# Mutations in a nanobody directed at bacterial NIF3

The target is a bacterial NGG1p interacting factor, NIF3, or possibly one domain of it. The site combines helical surface with neighbouring loops and strands.

Target sequence: MYKIYFFVPETHVENVKNAMFANGAGQIGNYSCCAWQTIGEGQFMPLKSSNPFIGEQNKLEKVPEYKVEMLCSEQNIHEVIKALKTSHPYEEPAFEVVRLENF

Starting nanobody sequence: QVQLQESGGGLVQPGGSLRLSCAASGSISNIRSMGWYRQDPGKGRELVALIFSDGDTYYAGSVKGRFTISRDNAKNTVYLEMSSLKPEDTAVYYCNAYQIIGEYSGENFWGQGTQVTVSS

Numbering runs sequentially along each chain rather than by an antibody scheme. All structures and binding effects are computed, and none has been tested experimentally. Each mutant is made from the working design, the best nanobody so far, and compared with it.

## Lysine in place of Arg32

The Lys32 mutant is predicted to be a severely compromised binder. In CDR1, Arg32 lies against target Pro89 and hydrogen-bonds to its backbone. The shorter lysine may miss that bond, although the mutant has no reliable docking to inspect.

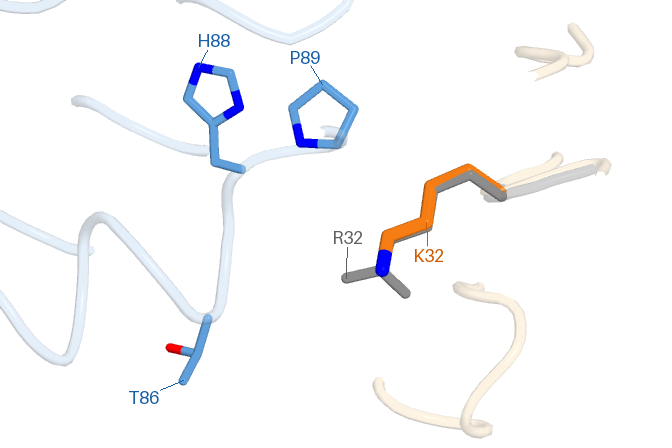
Lysine (orange) in place of Arg32 (gray), overlaid on the earlier pose beside target Thr86, His88 and Pro89 (blue). Each close-up shows one of several predicted models, with close polar atoms joined by dashes; the text counts only contacts that most of the models share.

## Proline in place of Leu50, isoleucine in place of Gly102, aspartate in place of Glu107

The predicted affinity of this triple mutant comes out far behind. Leu50 in CDR2 rests on target Asn15, while in CDR3 Gly102 grazes target Phe53 and Glu107 has no lasting partner. Proline could distort the backbone, but the uncertain model cannot assign blame.

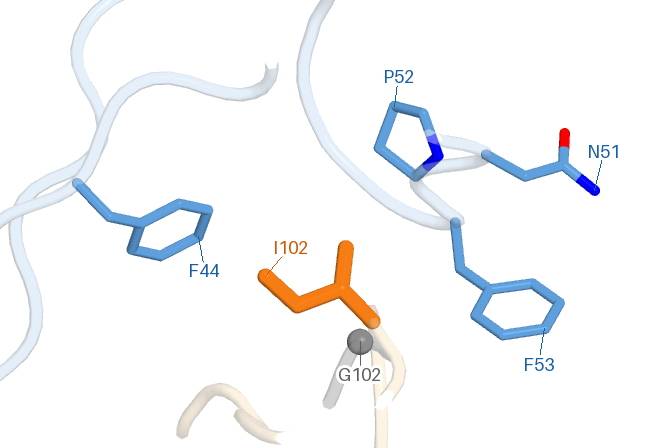
Isoleucine in place of Gly102, near target Phe44, Asn51, Pro52 and Phe53.

## Asparagine in place of Tyr58, leucine in place of Gly106

The predicted effect of Asn58 with Leu106 is that binding gets much weaker. Tyr58 in CDR2 covers target Asn15 and Asn18, hydrogen-bonding to the latter, and Gly106 skims target Tyr90. Lost reach at 58 or crowding at 106 could explain why no clear arrangement emerges.

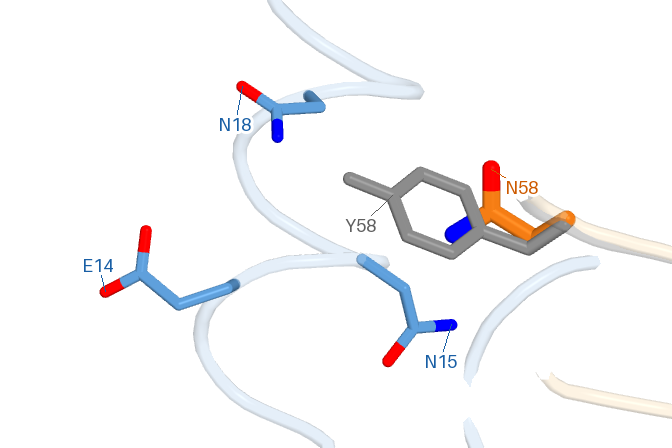
Asparagine in place of Tyr58, overlaid on the earlier pose near target Glu14, Asn15 and Asn18.

## Aspartate in place of Asn108

The expected effect of Asp108 on affinity is strongly detrimental. Asn108 in CDR3 touches and hydrogen-bonds to target Thr11. Aspartate keeps the shape and can still accept a hydrogen bond, so this contact does not explain the loss of a dependable pose.

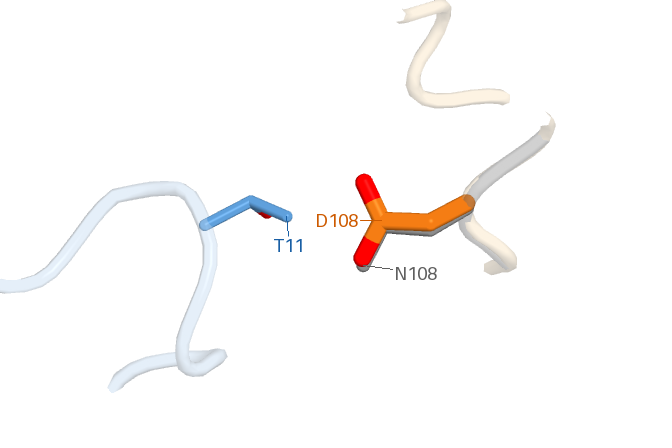
Aspartate in place of Asn108, overlaid on the earlier pose beside target Thr11.

## Phenylalanine in place of Tyr58, lysine in place of Tyr104

Phe58 with Lys104 yields a binder predicted to grip far less firmly, with uncertain placement. Phenylalanine lacks the hydroxyl for bonding to target Asn18. Lysine replaces a CDR3 ring that brushes target Phe44, Tyr90 and Glu92. Either change could be responsible.

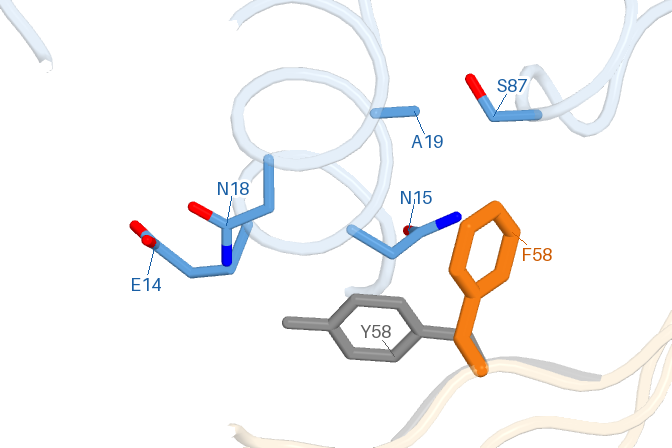
Phenylalanine in place of Tyr58, overlaid on the earlier pose near target Asn15 and Asn18.

## Leucine in place of Ile101, serine in place of Gly102, aspartate in place of Tyr104

This CDR3 mutant is predicted to be a compromised binder, and its docking is unresolved. Ile101 originally leans on target Ile54. Asp104 might bring unwelcome negative charge near target Glu92, but the mutations are not separated.

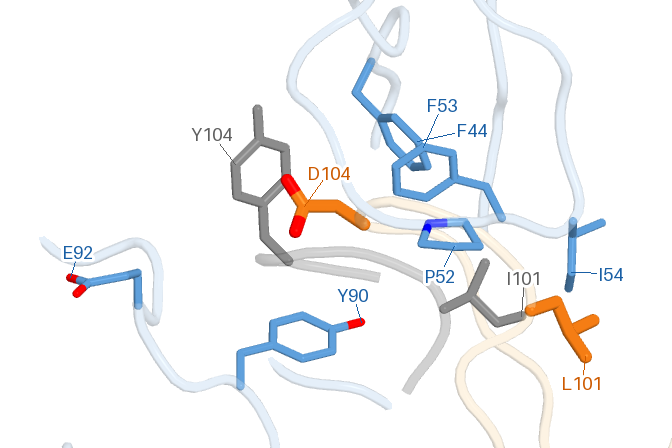
Leucine in place of Ile101 and aspartate in place of Tyr104, overlaid on the earlier pose near target Phe44, Ile54, Tyr90 and Glu92.

## Lysine in place of Phe52

The modelled affinity of the Lys52 mutant comes out behind. Phe52 in CDR2 sits against target His12, and a flexible, charged chain probably substitutes poorly for its flat ring. No trustworthy pose results.

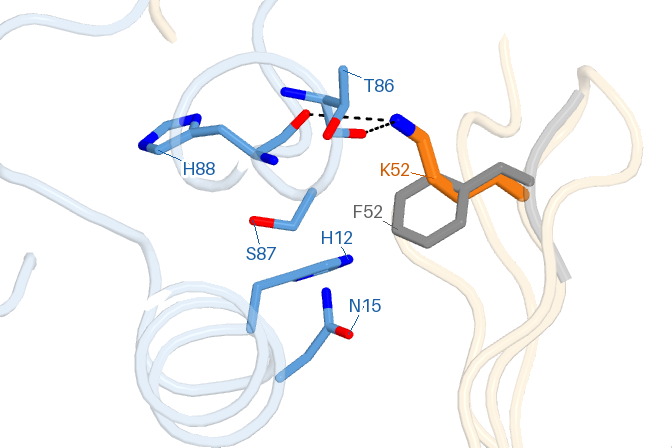
Lysine in place of Phe52, near target His12, Asn15 and Ser87.

## Lysine in place of Arg32, phenylalanine in place of Tyr98, leucine in place of Ile101

With Lys32, Phe98 and Leu101 together, binding is predicted to get stronger, and this mutant becomes the working design. Lys32 stays against target Pro89 without the hydrogen bond. Phe98 in CDR3 keeps tyrosine's packing with target Pro9, His12, Pro89 and Tyr90 but gives up its hydrogen bond to Tyr90.

The backbone of binder Gly106 now bonds to that target tyrosine instead. Leu101 pairs backbone to backbone with target Ile54, and binder Tyr104 settles onto target Phe44. These changes suggest a better-seated CDR3, though no single mutation can be credited.

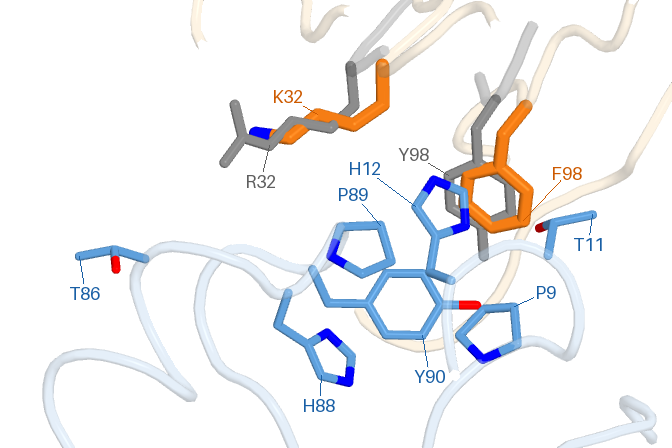
Phenylalanine in place of Tyr98 and lysine in place of Arg32, near target Pro9, His12, Pro89 and Tyr90.

## Glutamine in place of Tyr58, leucine in place of Ile100

No effect on affinity is expected from Gln58 with Leu100, and neither is kept. Gln58 still meets target Asn15 but loses the bond to Asn18. Leu100 in CDR3 adds target Phe53 to the existing Tyr90 contact, and the Leu101 backbone also bonds to Phe53. Gains and losses may cancel.

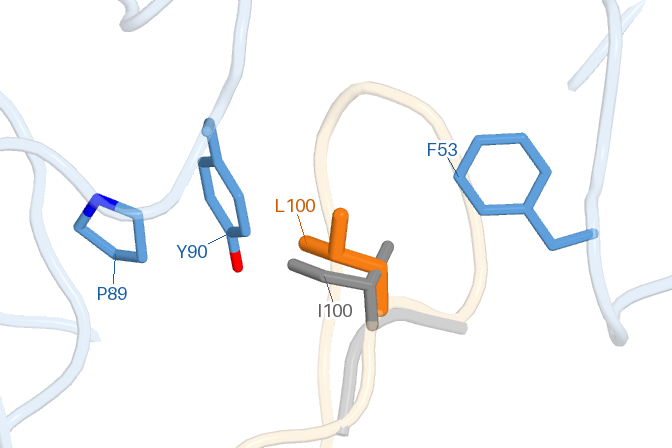
Leucine in place of Ile100, near target Phe53, Pro89 and Tyr90.

## Lysine in place of Phe52, phenylalanine in place of Leu101

Lys52 with Phe101 yields a binder modelled to hold far less firmly, with no settled position. Lysine again removes the ring beside target His12, while the bulkier Phe101 might disturb backbone pairing with target Ile54.

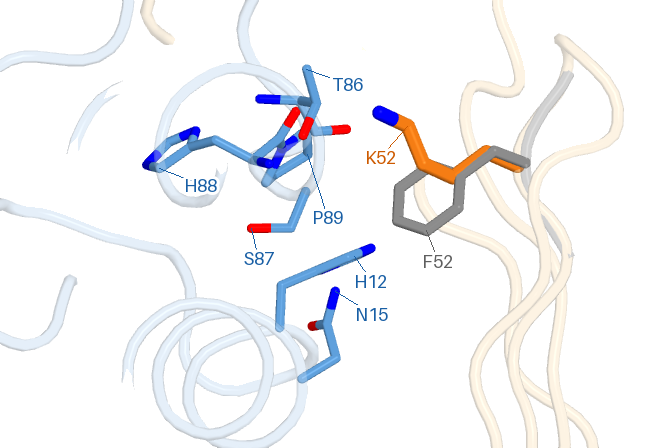
Lysine in place of Phe52, overlaid on the earlier pose near target His12, Asn15 and Ser87.

## Aspartate in place of Asn108, with Phe98 present

On this background, the Asp108 mutant is predicted to be a badly compromised binder. Asparagine still packs and bonds with target Thr11 in the working design, and the mutant's doubtful pose offers no explanation.

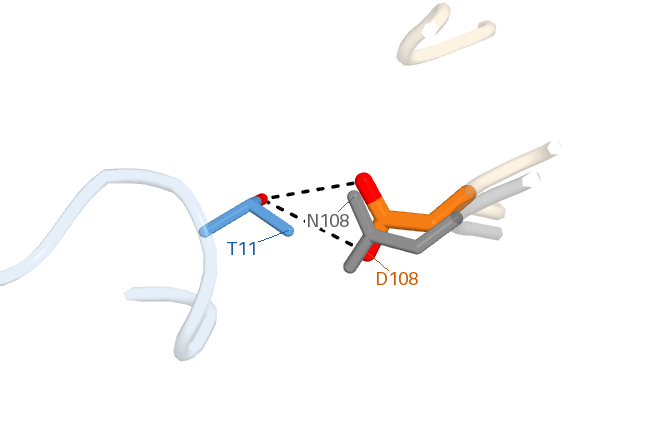
Aspartate in place of Asn108, beside target Thr11.

## Threonine in place of Ser33, serine in place of Gly102

The computed affinity of the Thr33 and Ser102 mutant comes out ahead, and both mutations are carried forward. Thr33 in CDR1 preserves the hydrogen bond to target His12, while Ser102 only skirts target Phe44, Pro52 and Phe53. Binder Phe52 trades target His12 for Ser87, and Leu101 gains a backbone bond to target Phe53. The benefit may lie in this wider readjustment.

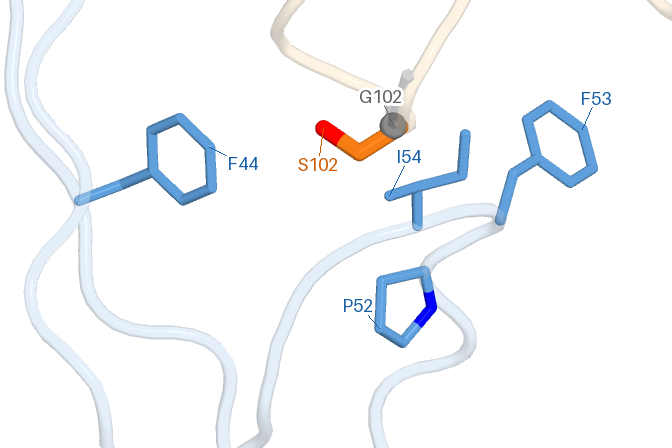
Serine in place of Gly102, near target Phe44, Pro52, Phe53 and Ile54.

## Isoleucine in place of Phe98, asparagine in place of Ser102

The modelled effect of Ile98 with Asn102 is that binding gets much weaker, and no convincing pose emerges. Branched isoleucine probably cannot fill the ring's space among target Pro9, His12, Pro89 and Tyr90, although the larger residue at 102 may also contribute.

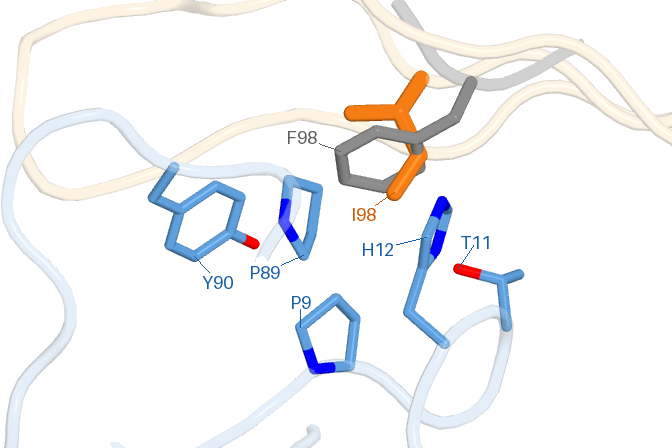
Isoleucine in place of Phe98, near target Pro9, His12, Pro89 and Tyr90.

## Glutamate in place of Ser102

The expected effect of Glu102 on affinity is highly detrimental. Where serine makes only glancing contact, glutamate presses on target Phe44 and Pro46, but it also approaches target Glu61. Repulsion between the carboxylates plausibly outweighs the added packing.

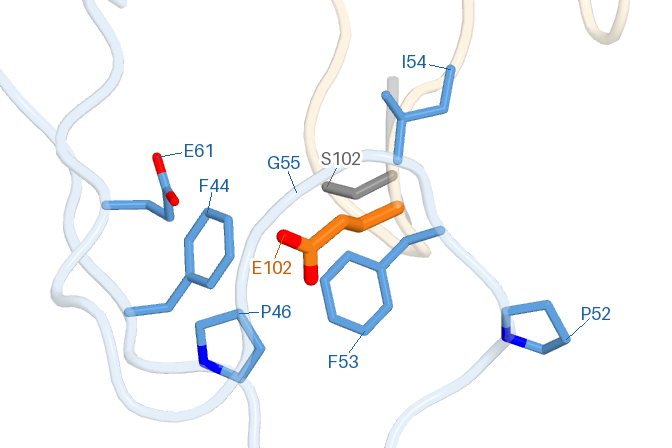
Glutamate in place of Ser102, near target Phe44, Pro46 and Glu61.

## Aspartate in place of Asn108, with Thr33 and Ser102 present

Here Asp108 yields a binder predicted to grip more firmly, and it joins the working design. Like asparagine, it touches and hydrogen-bonds to target Thr11. Only Thr33 and Ser102 distinguish this background from the previous Asp108 mutant, so the effect appears to depend on context, for reasons the contacts do not reveal.

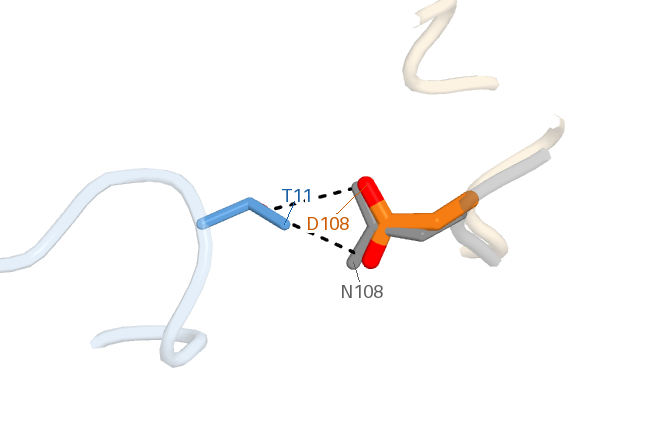
Aspartate in place of Asn108, next to target Thr11.

## Tyrosine in place of Phe98

The Tyr98 revertant is predicted to be a greatly compromised binder, with no credible docking. Only a hydroxyl is added to the ring lying among target Pro9, His12, Pro89 and Tyr90, so phenylalanine itself is favored in this background. The hydroxyl may compete with binder Gly106 for target Tyr90.

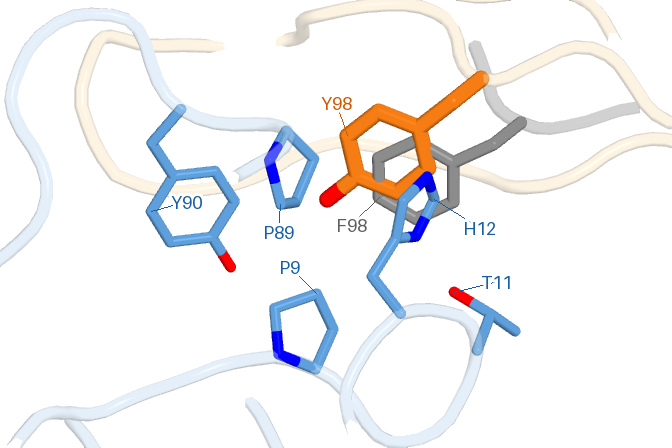
Tyrosine in place of Phe98, near target Pro9, His12, Pro89 and Tyr90.

## Asparagine in place of Asp54, lysine in place of Glu107

The predicted affinity of the Asn54 and Lys107 mutant comes out ahead, and both are retained. Neither binder position, in CDR2 and CDR3 respectively, has a steady target contact before or after. A more positive nanobody may suit a site bearing several glutamates, but the contacts do not establish this.

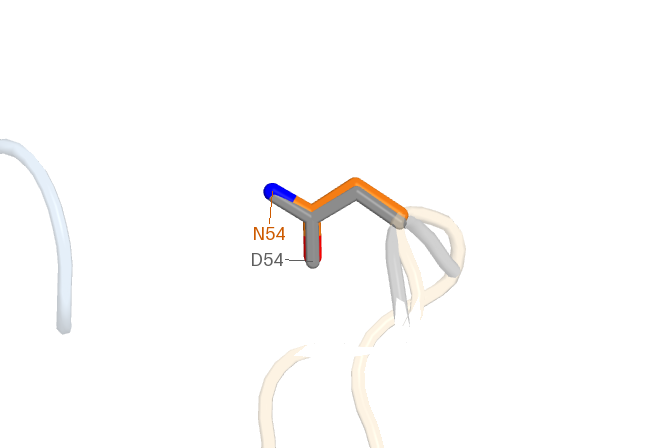
Asparagine in place of Asp54, with no target residue close enough to draw.

## What the target favors

This last mutant is the best overall, with a confidently modelled interface and much stronger predicted binding than the start.

Final nanobody sequence: QVQLQESGGGLVQPGGSLRLSCAASGSISNIKTMGWYRQDPGKGRELVALIFSNGDTYYAGSVKGRFTISRDNAKNTVYLEMSSLKPEDTAVYYCNAFQILSEYSGKDFWGQGTQVTVSS

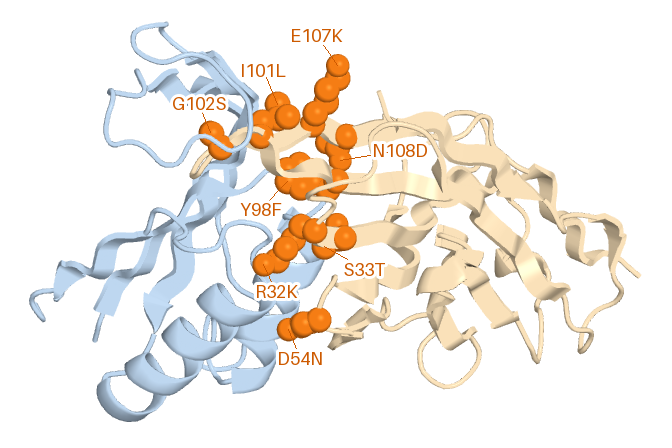
The final complex, with the target pale blue, the nanobody pale orange and side chains that differ from the start as orange spheres.

The predictions favor phenylalanine at binder position 98, among target Pro9, His12, Pro89 and Tyr90, with the Gly106 backbone bonding to Tyr90. The rest of CDR3 supplies aliphatic residues at 100 and 101 against target Phe53 and Ile54, backbone pairing with Ile54, and Tyr104 and Ser105 against target Phe44.

Target Thr11 takes hydrogen bonds from binder Tyr37 and Asp108 and packing from Trp110, while target His12 bonds to a small hydroxyl side chain at 33. Binder Leu47, Leu50 and Tyr58 cover target Asn15, and the ring of binder Phe52 rests on target Ser87. Binder Lys32 lies on target Pro89 and ends in a salt bridge with target Glu91.

The models disfavor lysine at 52, glutamate at 102 and, once CDR3 has settled, tyrosine at 98. Lys32 and Asp108 are favored only alongside other mutations, so even conservative changes need judging in the design that will carry them.